Designing a minibinder against an ACT domain-containing protein

The target is an ACT domain-containing protein from unclassified Acidobacteriota, and the sequence shown may be one domain of it.

Target sequence: MPRDKQLTVQLANKPGALAQVAQALGEAKVNMRALAVFEGRAKIIAEDPAKGRDALQKVGLYASIEDCLTVDMLDRPGSLGDICARLAGAGINIDYAYTGITQSAGKAVVVMVVSDLDRAAKIVG

Starting binder, 66 residues: SKIVTFKELWELIVYAVEKAEIAIKELLILFLGNGRYIISMKDSKTGETTNVDVELDKDGNFVVDD

Predicted complex (target, then binder):
């Protein structure tokens, strides 16, 4: 199932803000699978997002949880383009996307925030 | 270069940011294909960008070019 949960946490505009987030997750044994920072907001795919949010809250960091897709695809030309074309053909907007890292050779993973999660999940699933 | 596990890669990314004493406004992982990535980090104060090259090896570990 490509449906997933994303954590969003605002980073203080100072050195060490991201490290504080990572340290809180690490101490709670919550592993990250993807990370991006947009305009000082960290977007995180965590293996246990509710546990991650709780761990951050304990250190005064407030995270929201949003629905998203994590799309596993083959690492070859056109794979992402094909997925985007299918979503566009269904009238589904991609609000934003970012890349995760995978240990699986020949694979890529993309996180997508979309306008119609249920329909998008069926299309990319 | 340095060889790290998946968990160590995430720790290395965070450590590099902390050691550089920068405030991050933007961090993006750019996938180049064939297991190759660039981790691009932008200092919120200066606007300067730092890139770290990363490549997945055959054993499921990552080669980091520092």
């Amino acid at each position: 199932m490509p449906r997933d949960k994303q954590l969003t946490v605002q980073l203080a505009n100072k050195p060490g803000a991201l490290a504080q987030v990572a340290q809180a997750l690490g101490e709670a044994k919550v592993n990250m699978r993807a990370l991006a920072v947009f305009e000082g907001r960290a977007k995180i795919i965590a293996e246990d997002p509710a546990k991650g949010r709780d761990a951050l809250q304990k250190v005064g960091l407030y995270a929201s949880i949003e629905d998203c897709l994590t799309v596993d695809m083959l690492d070859r030309p056109g794979s992402l383009g094909d997925i985007c074309a299918r979503l566009a053909g269904a009238g589904i907007n991609i609000d934003y996307a970012y890349t995760g890292i995978t240990q699986s050779a020949g694979k890529a993973v993309v996180v997508m925030v979309v306008s119609d999660l249920d329909r998008a999940a069926k299309i990319v699933g | 270069s340095k060889i790290v596990t998946f968990k160590e890669l995430w720790e290395l990314i965070v450590y590099a940011v902390e050691k550089a004493e920068i405030a991050i406004k933007e961090l993006l992982i750019l996938f180049l294909g064939n297991g190759r990535y660039i981790i691009s980090m932008k200092d919120s104060k200066t606007g300067e960008t730092t890139n770290v090259d990363v490549e997945l090896d055959k054993d499921g570990n990552f080669v980091v070019d520092d």

The site spans a helix carrying target A19 and A22, a strand carrying target L35, V37 and F38, and loops bearing target N13, D75, I101 and Q103. The starting binder lays its helix across this surface and pairs its second strand with the target's through backbone hydrogen bonds. All structures and outcomes here are computed, and none comes from an experiment.

Each candidate is made from the running best, initially the starting binder, and compared with it. Residues belong to the binder unless marked as the target's.

1. Q: What does V14→T + F31→N do? V14, in the helix, rests against target A19 and A22, while F31, on the second strand, lies against target D75, T99 and A108. A: The candidate is predicted to bind far better and becomes the running best. T14 meets target Q23, and binder N31 hydrogen-bonds to target D75. L9 trades target I101 for M32, W10 gains target A22 and G26, and F6 leaves target I101 and Q103. An amide plausibly suits the acidic aspartate better than a phenyl ring does, but neither substitution can be credited alone.

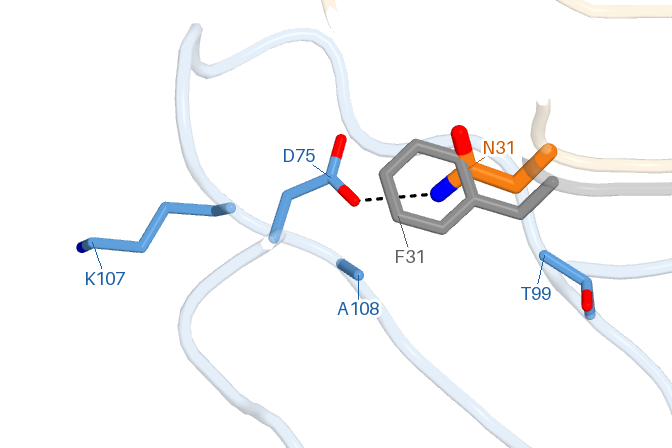
F31→N beside target D75, T99, K107 and A108, with the old side chain gray, the new one orange and target residues blue. Only one of the repeated predictions is pictured each time, with dashes for its possible hydrogen bonds; the text follows the consensus of the predictions, so the two can differ.

2. Q: Loop residue I22 only grazes target K14, P15 and G16. How does I22→T fare? A: The modelled interaction gets much weaker. T22 brushes only target P15, and the helix reverts toward its starting contacts, losing target A22, G26 and M32 and regaining target I101 and Q103. Isoleucine may help position the helix from within the binder.

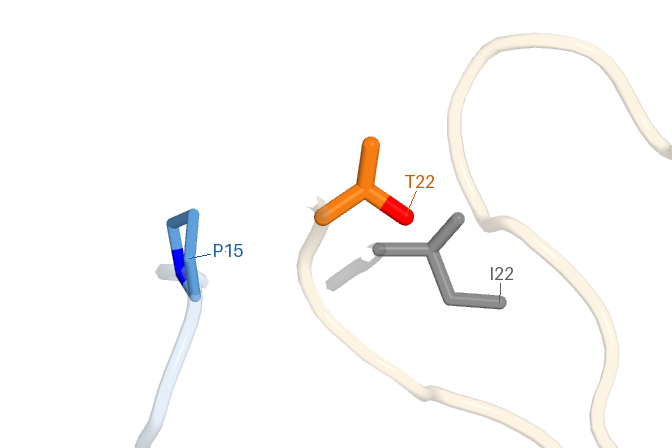
I22→T beside target P15.

3. Q: A23, in the same loop, sits against target N13 and K14. What follows from A23→S? A: The predicted effect is strongly negative. Yet serine keeps touching target K14 and hydrogen-bonds to its backbone and to target N13. The contacts do not explain the loss, though the new bonds may fail to repay the cost of stripping water from a hydroxyl.

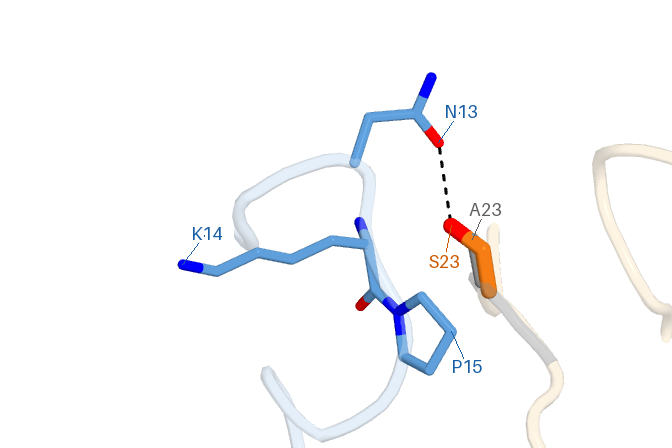
A23→S with target N13, K14 and P15.

4. Q: What about E26→I + G60→Y? E26, on the second strand, skims target V37, and the backbone of G60, on the fifth, hydrogen-bonds to target Q103. A: This pair is predicted to bind far worse. No reliable bound arrangement emerges, so new contacts are unknown. Tyrosine may crowd the target loop, but either substitution could be responsible.

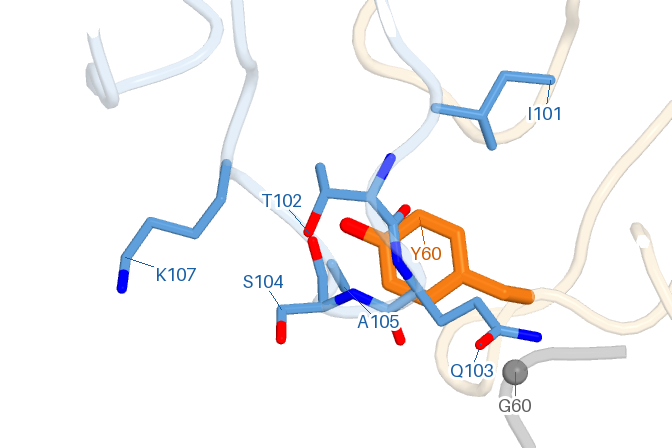
G60→Y laid onto the earlier design's pose, near target I101, T102, Q103 and S104.

5. Q: In the helix, V17 contacts target L18 and A19, and E18 hydrogen-bonds to target Q23. What happens with V17→W + E18→L? A: The modelled interaction weakens greatly. W17 finds no consistent partner, and binder L18 touches target A19 in place of the hydrogen bond. The helix again loses contacts with target A22, G26 and M32. Excess bulk, the missing polar bond or both may displace it.

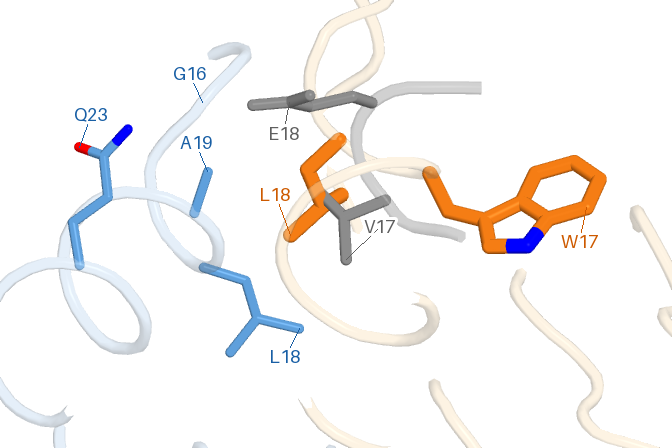
V17→W + E18→L with target G16, L18, A19 and Q23.

6. Q: E26 makes only glancing contact with target V37. What does reversing its charge with E26→K do? A: The predicted effect is large and negative. K26 still skims target V37, but L9 and W10 lose their packing against target M32, A22 and G26. W10 instead hydrogen-bonds to the backbone of target M32, and F6 returns to target I101 and Q103. The local contacts offer no explanation, although the charge may influence the binder's fold or orientation.

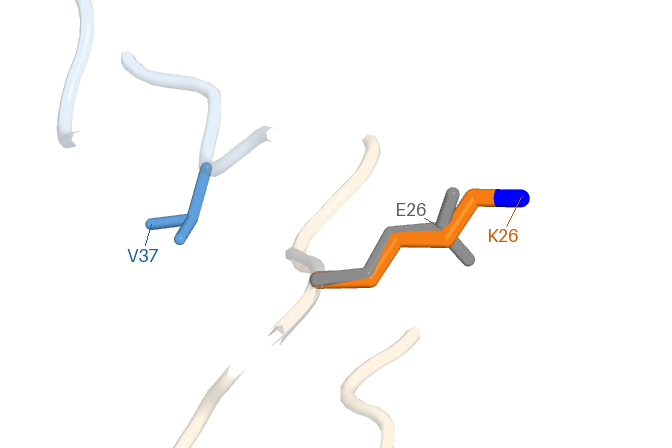
E26→K beside target V37.

7. Q: How does A23→K fare, where alanine nestles against target N13 and K14? A: It is predicted to bind much worse, and the binder cannot be placed with confidence. Lysine's length, or its charge near target K14, may interfere. Since serine also loses ground, this spot seems to favor a side chain both small and nonpolar.

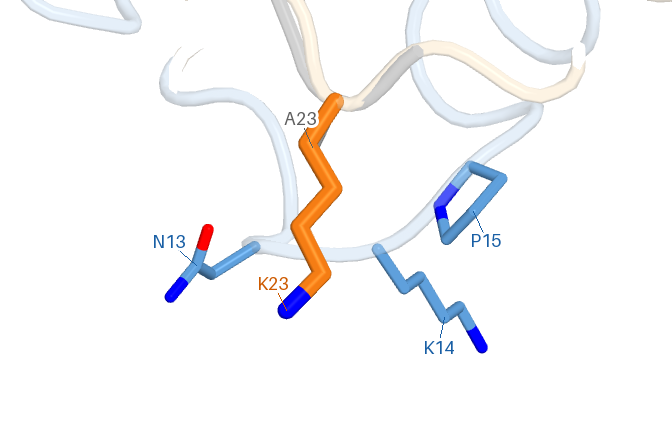
A23→K with target N13, K14 and P15.

8. Q: Loop residue I24 packs against target L18 and V37. What comes of I24→M? A: The modelled interaction becomes far weaker, with no dependable structure for the complex. Both residues are hydrophobic, which suggests that isoleucine's compact, branched shape matters here.

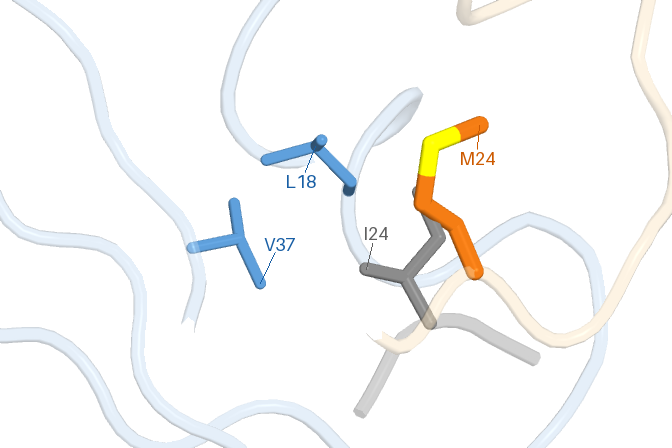
I24→M with target L18 and V37.

9. Q: Target I101 is lightly touched by helix residue L12 and more fully by I29 on the second strand. What does L12→V + I29→K do? A: The predicted effect is sharply negative, and the binding geometry is uncertain. Burying a charge against isoleucine would probably be costly, although the valine's share cannot be separated.

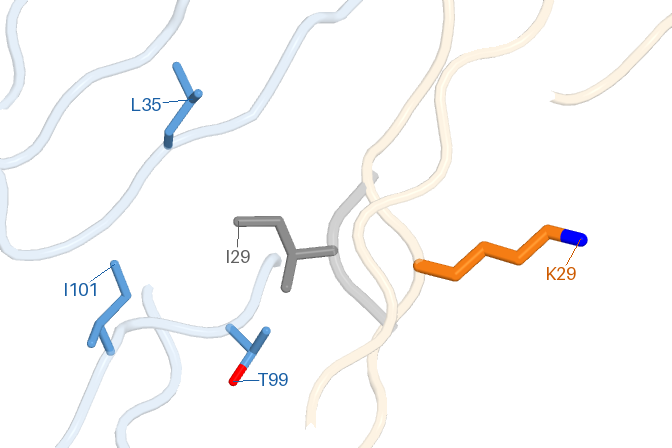
I29→K with target L35, T99 and I101.

10. Q: A23 meets target N13 and K14, while Y37, on the third strand, leans on target I101. What about A23→F + Y37→I? A: The candidate is predicted to bind far worse, leaving no trustworthy contacts to inspect. Crowding at position 23 would fit the earlier results, but losing the tyrosine may also matter.

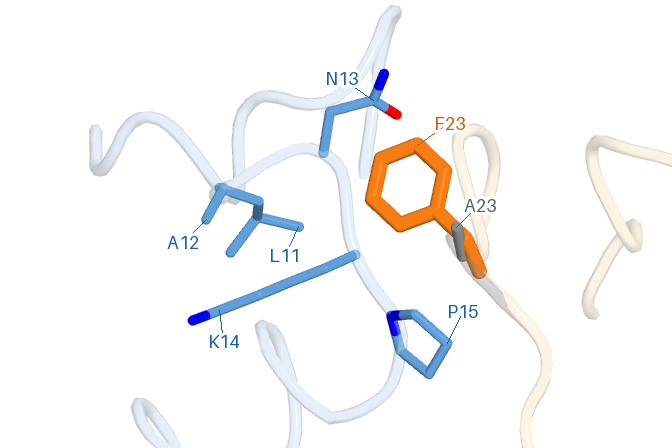
A23→F with target L11, A12, N13, K14 and P15.

11. Q: Binder N31 hydrogen-bonds to target D75. What is the effect of N31→R? A: Predicted binding is essentially unchanged, so the running best keeps asparagine. Arginine forms a salt bridge with target D75, lies against target D75, T99 and A108, and hydrogen-bonds to the backbone of target K107. The cost of ordering and dehydrating a long, charged side chain may cancel these gains.

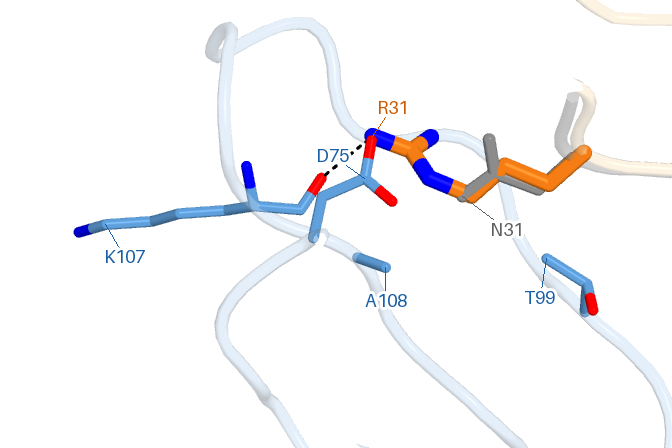
N31→R with target D75, T99, K107 and A108.

12. Q: Helix residue W10 rests on target A22 and G26, and binder N31 bonds to target D75. How does W10→T + N31→H fare? A: The modelled interaction gets weaker. H31 keeps the hydrogen bond and touches target A108. T10 hydrogen-bonds to target N31 and the backbone of target V30 and M32, while E8 and L9 also reach target N31. However, I13 loses target L18 and A22, and T14 loses target Q23. That lost packing may outweigh the new bonds, though neither substitution is tested alone.

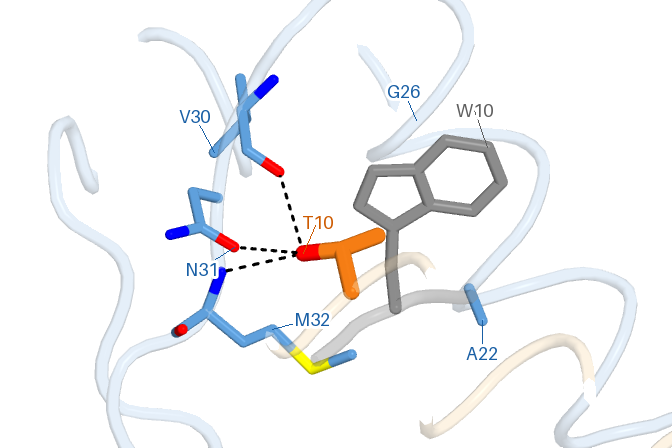
W10→T with target A22, G26, V30, N31 and M32.

13. Q: L27, on the second strand, contacts target L35 and V37 and pairs its backbone with the latter. Y37 touches target I101. What follows from L27→Y + Y37→D? A: The pair is predicted to bind much worse, with no well-defined placement. Tyrosine might disrupt the strand pairing, and aspartate is probably a poor neighbor for a nonpolar side chain.

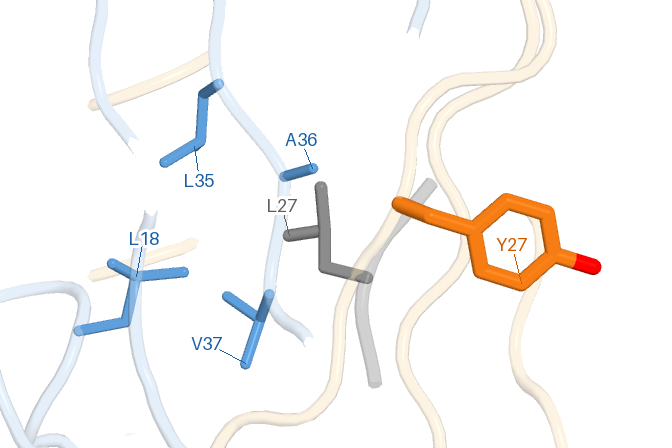
L27→Y laid onto the earlier design's pose, with target L18, L35, A36 and V37.

14. Q: E26 grazes target V37, and loop residue S44 hydrogen-bonds to target N13. What does E26→M + S44→H do? A: Its predicted effect is strongly negative. M26 remains peripheral, and H44 keeps the bond while packing against target N13. Meanwhile A23 loses target N13, and W10 and I13 lose target A22. Histidine may displace A23, but removing the glutamate could also contribute, since every candidate lacking E26 fares poorly.

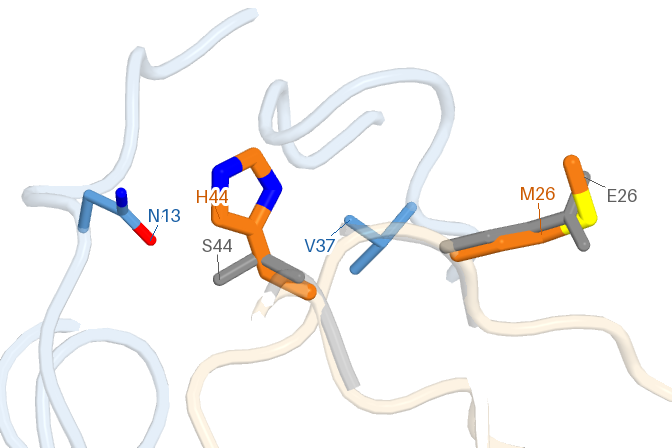
E26→M + S44→H with target N13 and V37.

15. Q: W10, near the start of the helix, lies against target A22 and G26. What happens with W10→P? A: The modelled interaction gets stronger, and this candidate becomes the running best. P10 fits against target G26, N31 and M32, while E8 touches target N31 and the backbone of L9 hydrogen-bonds to it. Proline often suits a helix's first turn. Here it may let the helix approach the target loop while I13 and T14 keep the contacts lost in the candidate carrying T10.

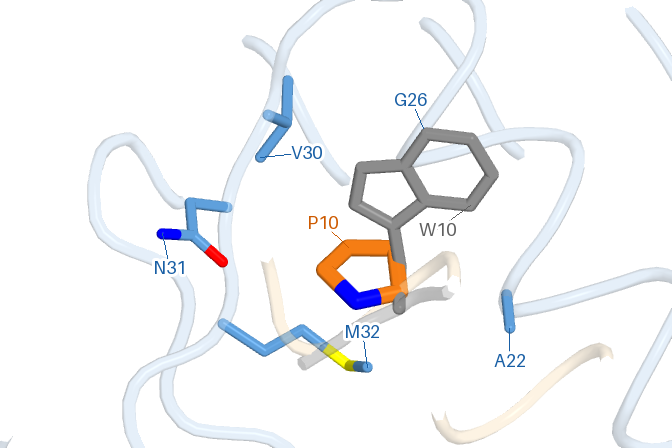
W10→P with target A22, G26, V30, N31 and M32.

16. Q: Helix residue I13 sits among target L18, A22, M32 and L35. How does I13→R fare? A: It is predicted to bind far worse, and no credible bound structure results. This nonpolar pocket probably offers nothing to compensate a buried charge.

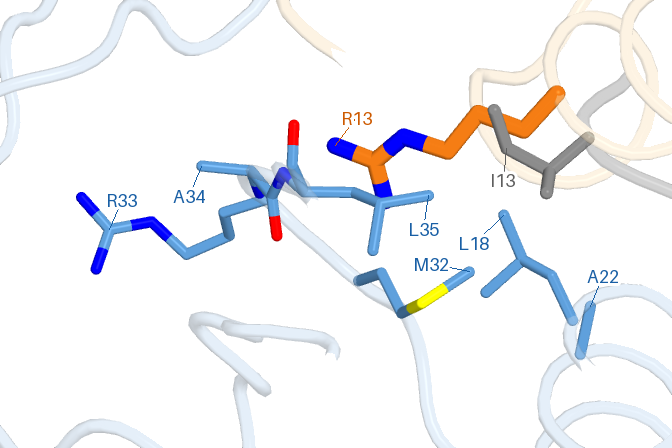
I13→R with target L18, A22, M32, R33, A34 and L35.

17. Q: What does I13→K do, replacing the same isoleucine against target L18, A22, M32 and L35? A: The predicted effect is again large and negative, with the binder's position unresolved. Lysine is slimmer than arginine, but both results suggest that long, positively charged side chains do not suit this pocket.

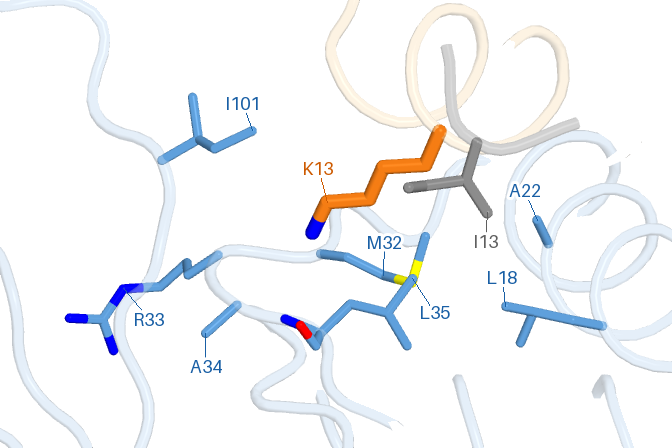
I13→K with target L18, A22, M32, L35 and I101.

The overall best is candidate 15, which carries W10→P + V14→T + F31→N and is predicted to bind far better than the starting binder, with a confidently modelled interface.

Final binder: SKIVTFKELPELITYAVEKAEIAIKELLILNLGNGRYIISMKDSKTGETTNVDVELDKDGNFVVDD

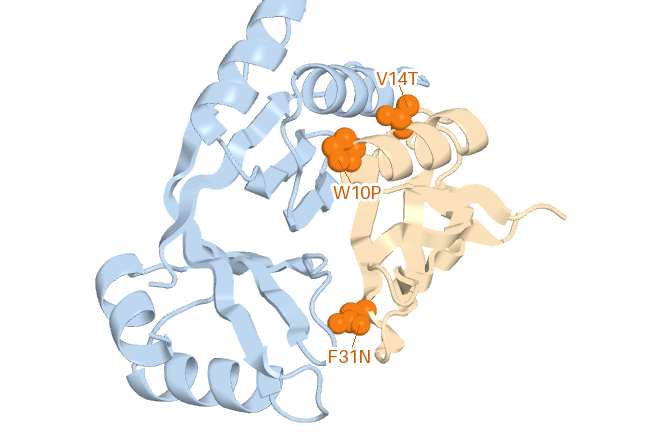
The whole final complex, with the target pale blue, the binder pale orange and the side chains that differ from the start as orange spheres.

What does this target want from a binder? The predictions favor a closely fitted nonpolar center: I13 among target L18, A22, M32 and L35, with V17, I24 and L27 alongside, and I29 and Y37 against target I101. The evidence is most direct for I13 and I24, since the others change only in pairs. Backbone hydrogen bonds from K25 and L27 join the binder's strand to target V37, E39 and G40.

Around that center, the predictions favor proline at position 10, alanine at 23, and polar residues facing polar partners: T14 and E18 near target Q23, and asparagine or arginine at 31 beside target D75. They also favor keeping I22 and E26, despite their slight contact with the target. They disfavor charges in the nonpolar center, larger or more polar side chains at 23, and extra hydrogen bonds gained at the expense of the helix's packing.